Target, a nuclear transport factor 2 family protein from Actinokineospora: MTEINTLIQRWATAEAAGDLPALQEITTPDFTAVGPVGFVLSRDQWLDRYRTGALRTDSITVDDLAVRDHGDTAVAIGRHTMTLAYQGNPTSGEFRVTHLLHRDGHRWRLAGQHLSQIRVPDRARAAQP

Starting nanobody, numbered sequentially along the chain: QVQLVETGGGSVQAGDSLTLSCAASERTFNPYLMGWYRQVPGKEREPVAALLVSVDKTNYADSVEGRFTISRDNAKNTMYLRMSSLKPEDTAVYYCAASRGPFSLDEDDYWGQGTQVTVSS

Predicted structure:
């Protein structure tokens, strides 16, 4: 397992634990996240998702991970299956997630995250009379 | 179940301003995302503005940026769309929407019935 694959798993574990110190440690200070509706969150805003207790991530399963290493930067793209709850209401979703990574010396950290939600066209609704 | 009700639609002249309101039926309703969409007959519903409620962050379609402002009054549980410098191209049925979770808005989320905005040149 490469250092980058290990870092992505650490990220998934930290999200599912709501572990803000771990999330801060594995991200750059200028980390940004782009969410499903195109919102851009600073690292502080992204961490604030968990501080109120409204959001709980139960699990993130990462598969189909492709990593392109460019020396001091890297791009990791994976299929993420997430289960979570918002204000106590459980839900789940699938995303194609791009992580941008930066190495400062010998240490990789996440510099950016971009989620694109995976949706199958609703054929059942289109087929109804 | 939460109901969303739009008010404030109507007919105006190009260059005018109009403010739409979206009230939620439940006091405890605090969605992850809220937004405004619009639809011209024969075309697909398109996003206009969105609000990420927890961090008070806004996003706008390119066609309305600088002219429209989305906001929310948490005490009244009401979202607003202030539309200024209106153009005939802004003529549409406007819908408010709110997410069931931290995902993109879709048909299974909460939607209002819509309010007509008509801008005459």
């Amino acid at each position: 397992m490469t250092e980058i694959n290990t870092l992505i798993q650490r990220w998934a574990t930290a999200e599912a634990a709501g572990d803000l110190p771990a999330l801060q440690e594995i991200t750059t200070p200028d980390f940004t996240a782009v969410g499903p509706v195109g919102f851009v969150l600073s690292r502080d805003q992204w961490l604030d998702r968990y501080r109120t207790g409204a959001l709980r991530t139960d699990s993130i399963t990462v598969d189909d991970l492709a990593v392109r290493d460019h020396g001091d930067t890297a791009v990791a793209i994976g299929r993420h299956t997430m289960t979570l709850a918002y204000q106590g209401n459980p839900t789940s979703g699938e995303f194609r997630v791009t992580h941008l990574l930066h190495r400062d010396g010998h240490r990789w950290r996440l510099a950016g995250q971009h989620l694109s939600q995976i949706r199958v066209p609703d054929r059942a609704r289109a087929a109804q009379p | 179940q939460v109901q969303l009700v739009e008010t404030g639609g109507g007919s105006v002249q190009a260059g005018d301003s109009l403010t739409l309101s979206c009230a939620a039926s439940e006091r405890t309703f605090n969605p992850y995302l809220m937004g405004w969409y619009r639809q011209v007959p024969g075309k697909e519903r398109e996003p206009v503005a969105a609000l990420l409620v927890s961090v008070d962050k806004t996003n706008y379609a390119d066609s309305v940026e600088g002219r429209f402002t989305i906001s929310r009054d948490n005490a009244k549980n009401t979202m607003y769309l202030r539309m200024s410098s209106l153009k005939p191209e802004d003529t549409a049925v406007y819908y408010c929407a709110a997410s069931r979770g931290p995902f993109s808005l879709d048909e299974d989320d909460y939607w209002g019935q819509g309010t007509q905005v008509t801008v005459s040149s």

The site lay mainly across the target's strands. Nanobody CDR2 covered target Phe39 and Leu41, CDR1 reached Val37, Phe39 and Tyr86, and CDR3 met a patch around Leu84, Phe95 and Gln117. All structures and binding effects here were computed, so they may be mistaken.

The first mutant combined Leu52Ile and Asn59Thr in CDR2. Both original residues rested on target Phe39, and Leu52 also reached Leu41. It ranked worse than the starting baseline and could not be placed reliably on the target. Both replacements branch close to the backbone, which may have fitted poorly against the ring.

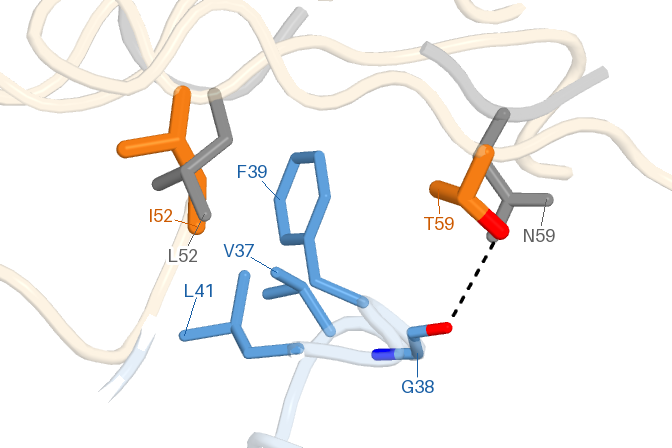
Leu52Ile and Asn59Thr near target Phe39 and Leu41, with old side chains gray, new ones orange and target residues blue. These views use one predicted model apiece and draw its polar contacts as dashes; the text goes by what most predictions agree on, which may be fewer bonds.

Asn30Gln and Phe103Ala came next. Asn30 grazed target Tyr86 and Gln87, while Phe103 lay against Leu84, Thr91, Ser92, Gly93 and Phe95. Predicted binding was essentially unchanged. Gln30 met target Gln87 and Ala103 met Gln117, while new CDR2 contacts with Tyr86 and Arg49 perhaps offset the lost ring.

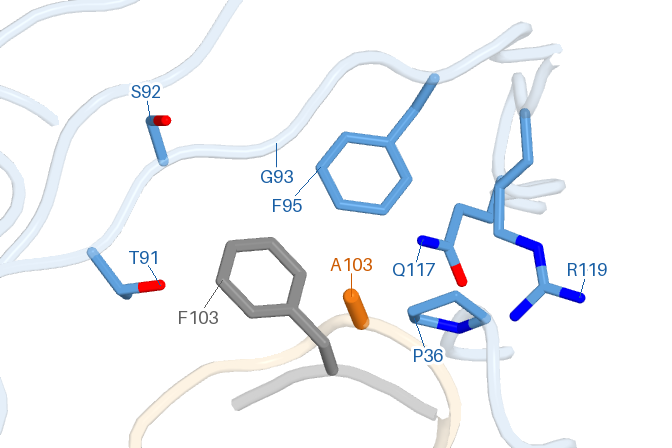
Phe103Ala with target Thr91, Gly93, Phe95 and Gln117.

Another mutant carried Asn30Leu, Tyr32Val, Leu33Val and Leu52Phe. Tyr32 had leaned on target Tyr86, Leu33 on Val37 and Phe39, and Leu52 on Phe39 and Leu41; Asn30 was peripheral. The predicted effect was strongly negative, and no dependable complex emerged. Shrinking CDR1 side chains while enlarging Leu52 may have spoiled the fit.

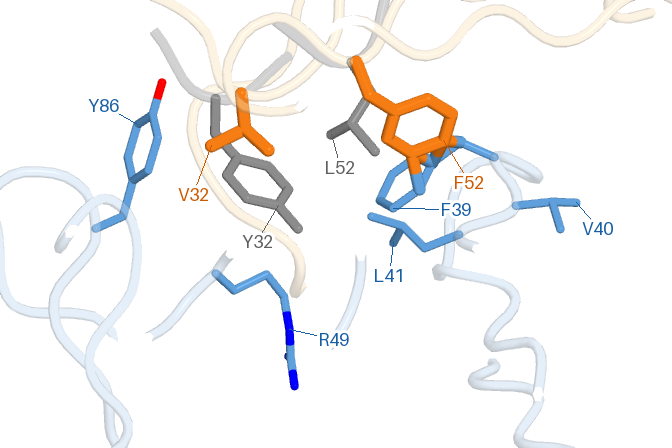
Leu52Phe and Tyr32Val near target Phe39, Leu41 and Tyr86.

Thr28Lys altered a residue with no regular partner, and Lys57Arg one that touched target Phe39 and hydrogen-bonded to the Val40 backbone. The pair underperformed in silico. Its placement was uncertain, leaving the cause unexplained.

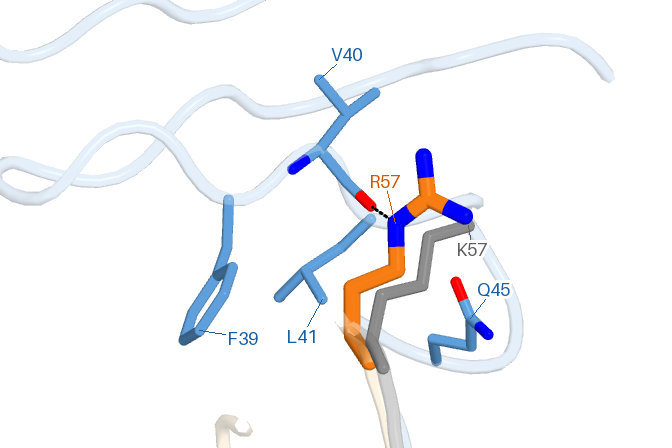
Lys57Arg beside target Phe39 and Val40.

Val55Phe and Asn59Tyr put rings where Val55 had brushed target Leu41 and Gln45 and Asn59 had met Phe39. This mutant ranked far lower, without a trustworthy model of the complex. Crowding along CDR2 was one possible cause.

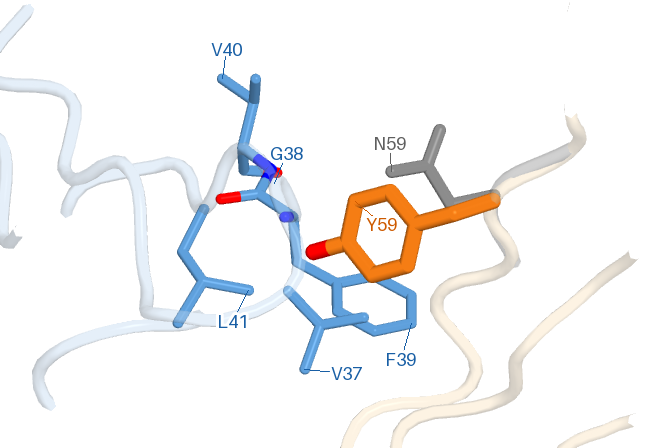
Asn59Tyr near target Gly38 and Phe39, with the mutant laid onto the earlier design's pose.

Leu52Val and Lys57Ile changed two neighbors of target Phe39, which also contacted Leu41 and Val40, respectively. Predicted binding was reduced, and the docking was unreliable. Valine may have been too short to replace leucine, and isoleucine could not offer a polar side chain.

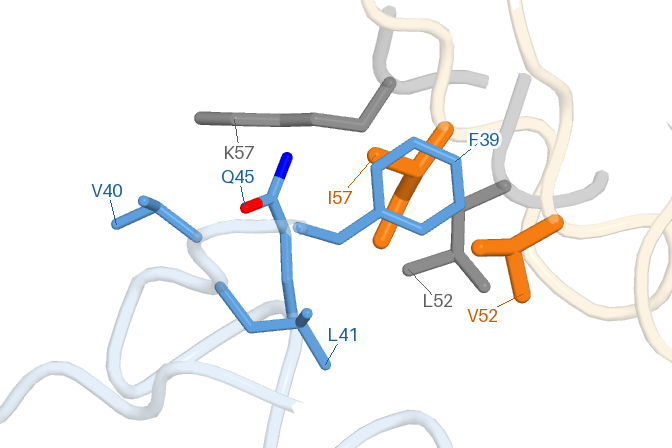
Leu52Val and Lys57Ile near target Phe39, Val40 and Leu41.

Lys57Arg returned with Phe103Leu, altering the contacts at target Phe39 and Val40 and at the Leu84 and Phe95 patch. The mutant ranked lower and had no well-defined placement. Since alanine had been tolerated at 103, suspicion fell on Arg57, although it was never tested alone.

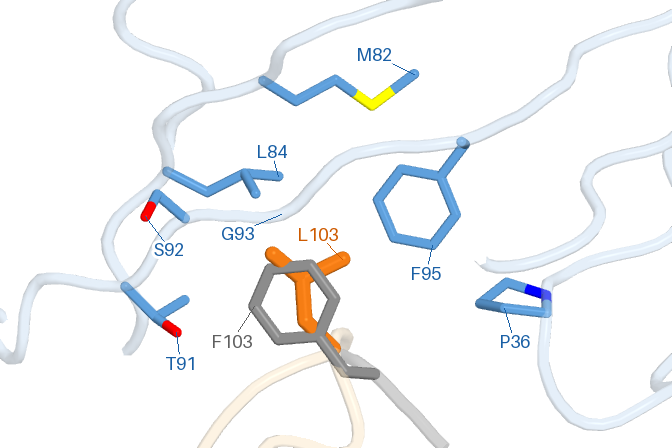
Phe103Leu near target Leu84, Thr91 and Phe95.

In CDR3, Ser104Gln replaced a residue hydrogen-bonded to target Gln117, and Glu107Lys one without a lasting contact. The ranking hardly moved. Gln104 kept the backbone bond to Gln117 and traded the side-chain bond for one to the target's Pro36 backbone, apparently an even exchange. Lys107 touched target Ala124.

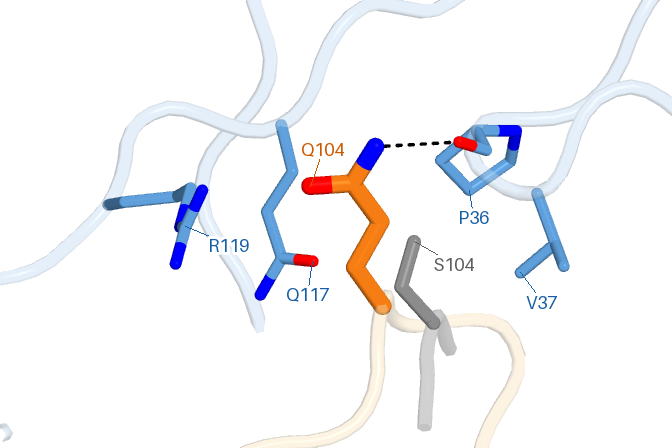
Ser104Gln with target Pro36 and Gln117.

Asn30Ile and Lys57Tyr followed, at the light contact with target Tyr86 and Gln87 and the firmer one with Phe39 and Val40. The predicted effect was negative. Yet Ile30 sat more closely against its partners, the CDR1 backbone gained hydrogen bonds, and Tyr57 kept the Val40 bond while extending to target Leu41 and Gln45. These richer contacts did not explain the result.

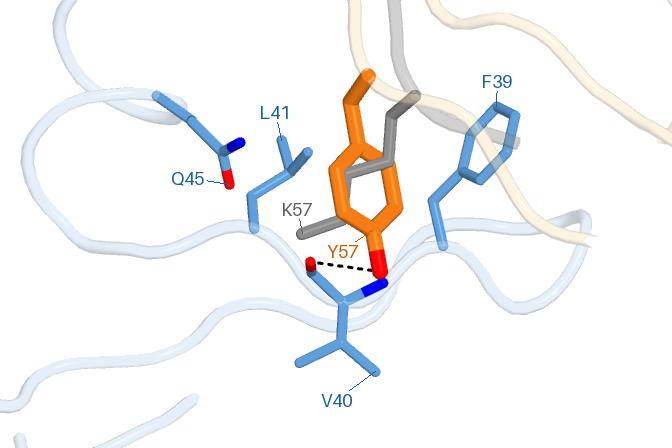
Lys57Tyr with target Phe39, Val40, Leu41 and Gln45.

Leu52Asn was paired with Thr58Asn. Leu52 covered target Phe39 and Leu41, whereas Thr58 only skimmed Phe39. The pair ranked worse, and its position on the target was unresolved. A polar amide was probably a poor partner for this hydrophobic surface.

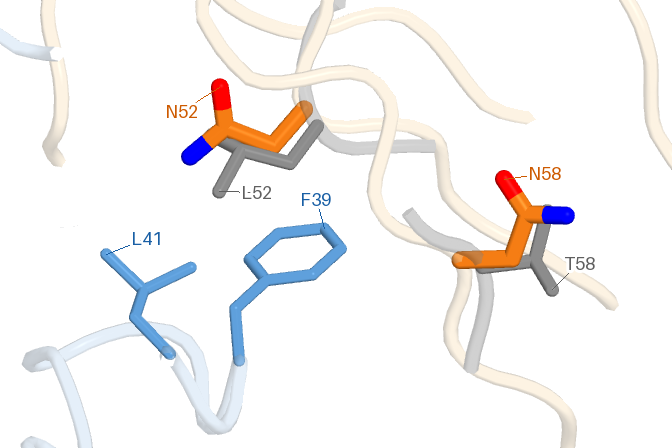
Leu52Asn and Thr58Asn near target Phe39 and Leu41.

Asp56Arg reversed a charge that had no consistent partner, and Lys57Ala shortened the residue contacting target Phe39 and Val40. This mutant outperformed the baseline in silico and replaced it. Arg56 only brushed target Gln45. Ala57 still touched Phe39, but its Val40 bond disappeared, as did the backbone bond from Ser104 to target Gln117. Val55 gained target Arg49, and Pro102 gained Thr91. A small residue at 57 may have let the loop settle, though the charge reversal could also have mattered.

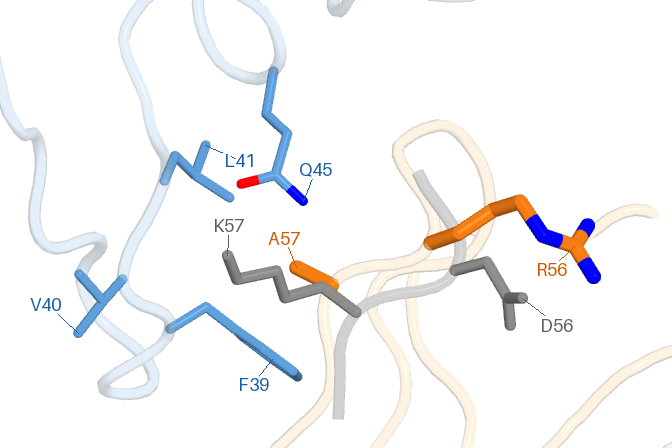
Asp56Arg and Lys57Ala near target Phe39, Val40 and Gln45.

On this baseline, Asn30 touched target Gln87 and bonded through its backbone to Tyr86, which Tyr32 also contacted. With Asn30Leu and Tyr32Trp, predicted binding stayed about level. Leu30 preserved its contacts, and Trp32 extended to target Arg49 and Leu55. That gain was perhaps cancelled as Leu52 left target Leu41 and Ala57 left Phe39.

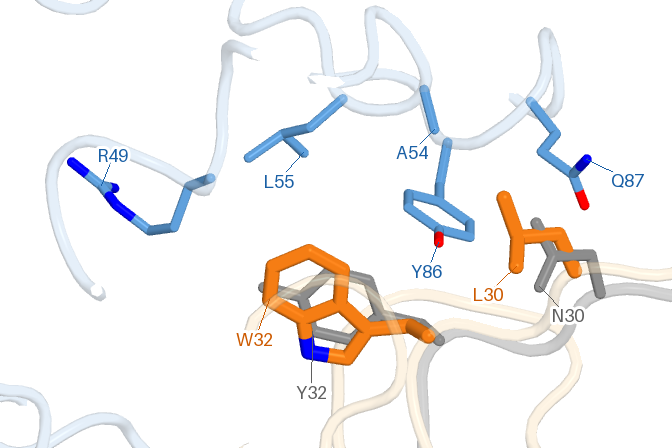
Asn30Leu and Tyr32Trp with target Arg49, Leu55, Tyr86 and Gln87.

Asn30Leu was then combined with Leu33Ile, at the residue lying over target Val37 and Phe39. Predicted binding improved, and this became the baseline. Ile33 kept both partners, while Leu30 retained Gln87 but lost the backbone bond. Val55 settled against target Leu41, and Asp106 formed a salt bridge with target Arg125. Isoleucine's shape may have adjusted the seating, though neither mutation was isolated.

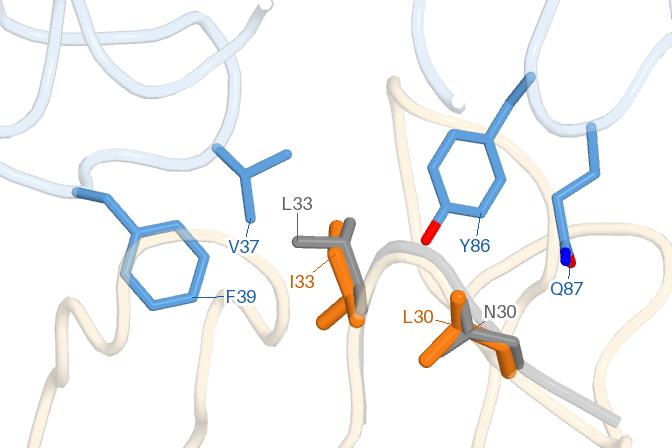
Asn30Leu and Leu33Ile with target Val37, Phe39, Tyr86 and Gln87.

Tyr32Phe removed a hydroxyl beside target Tyr86. Val55Ile enlarged a residue now nestled among target Leu41, Gln45, Asp48 and Arg49, with a backbone bond to Gln45. The mutant ranked much worse. Phe32 touched target Leu55 and Tyr86, but Ile55 retained only Gln45 and Asp48. The nanobody moved, losing the Ala57 contact with target Phe39, an Asn59 bond to the Gly38 backbone and the salt bridge. The space at 55 seemed too tight for an extra carbon.

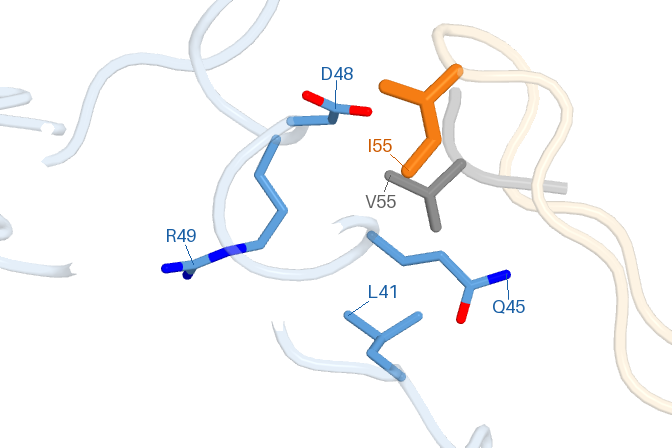
Val55Ile among target Leu41, Gln45, Asp48 and Arg49.

Ser54Asp and Val55Asp introduced acids at a position without a stable partner and at that same niche. Predicted binding was sharply reduced. Asp54 only grazed target Arg51 and Thr52, Asp55 disengaged, and the displaced nanobody again lost its Ala57 contact and salt bridge. Charge probably suited neither target Leu41 nor the acidic Asp48.

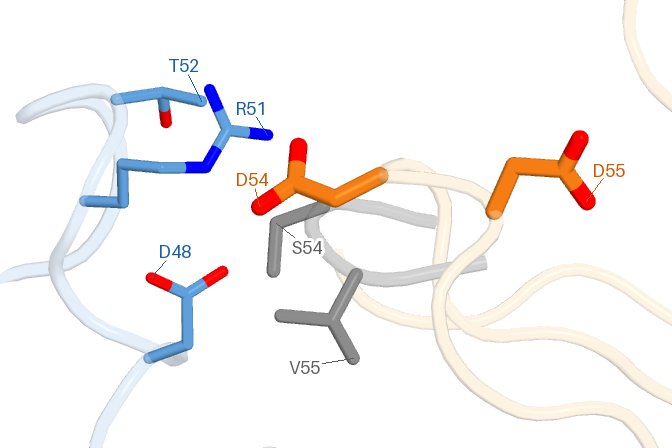
Ser54Asp and Val55Asp near target Asp48, Arg51 and Thr52, with the old binder laid onto the new pose.

Tyr32Trp reappeared with Ser54Asn, Glu107Gln and Asp108Tyr. Of the old residues, only Tyr32 had a steady partner, target Tyr86. This mutant ranked higher and became the baseline. Trp32 spanned target Leu55 and Tyr86, and Asn54 touched Tyr86 while hydrogen-bonding to the Arg49 backbone. Gln107 met target Arg125, and Tyr108 stayed free. Leu30 also gained target Tyr86, and Leu105 gained Pro36 and Gln117. Fuller enclosure of Tyr86 plausibly helped, but no single mutation could be credited.

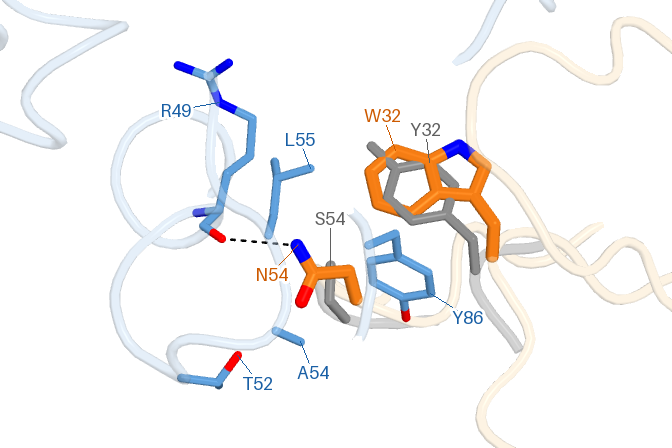
Tyr32Trp and Ser54Asn with target Arg49, Leu55 and Tyr86.

Thr28Ser, Val55Tyr, Thr58Ile and Gln107Pro were tried together. Thr28 and Thr58 lightly touched target Gln87 and Phe39, respectively; Val55 sat against Leu41, Gln45 and Arg49, and Gln107 against Arg125. The mutant underperformed badly in silico. Ser28 and Ile58 remained marginal, and Pro107 lost its partner. Tyr55 kept Leu41 and Arg49 and made a backbone bond to Gln45. Asn54 exchanged its bond to target Arg49 for one to Tyr86, while Leu30 left Tyr86 and Leu105 left Pro36. Bulk at 55 and proline in CDR3 were both plausible causes.

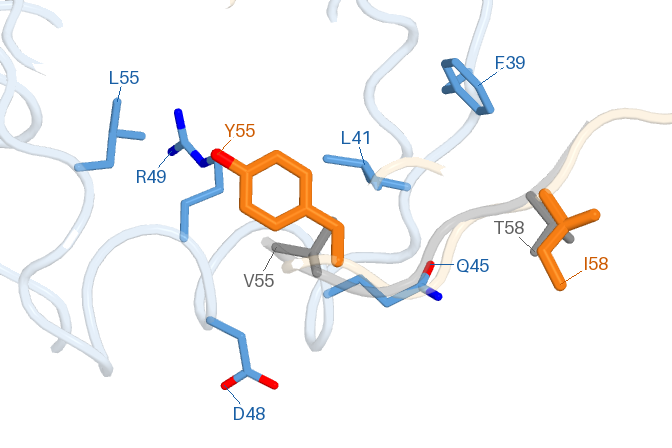
Val55Tyr and Thr58Ile near target Phe39, Leu41, Gln45 and Arg49.

The best design carried Asn30Leu, Tyr32Trp, Leu33Ile, Ser54Asn, Asp56Arg, Lys57Ala, Glu107Gln and Asp108Tyr. It ranked far above the start, with a confidently predicted interface.

Its sequence: QVQLVETGGGSVQAGDSLTLSCAASERTFLPWIMGWYRQVPGKEREPVAALLVNVRATNYADSVEGRFTISRDNAKNTMYLRMSSLKPEDTAVYYCAASRGPFSLDQYDYWGQGTQVTVSS

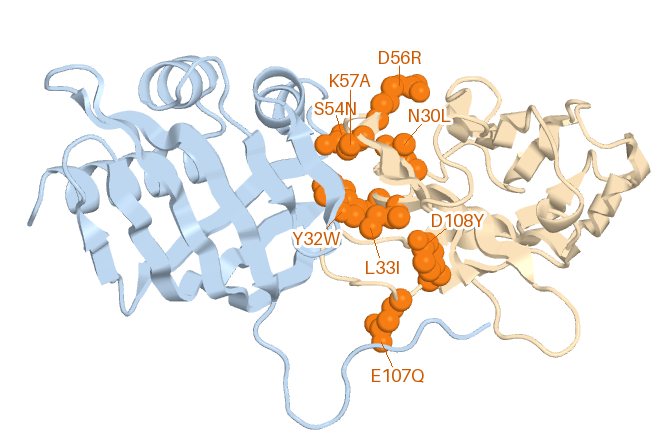
The final complex, with the target pale blue, the binder pale orange and side chains differing from the start as orange spheres.

Overall, the predictions favored close, modestly sized side chains around target Phe39: nanobody Ile33, Ala50, Leu52, Ala57 and Asn59. Around target Tyr86 they favored Leu30, a large aromatic at 32 and a neutral hydrogen-bonding residue at 54. Valine suited position 55, beside target Leu41 and the helix bearing Gln45 and Arg49. In CDR3, Pro102 and Phe103 covered the target's Leu84 patch, although alanine was tolerated at 103, and Leu105 and Gln107 extended the contact.

The predictions argued against larger or acidic residues at 55, replacing Leu52 or Asn59, and exchanging Lys57 for another bulky residue. Because every mutant combined mutations, these preferences remained inferences, and additional contacts alone did not ensure better predicted binding.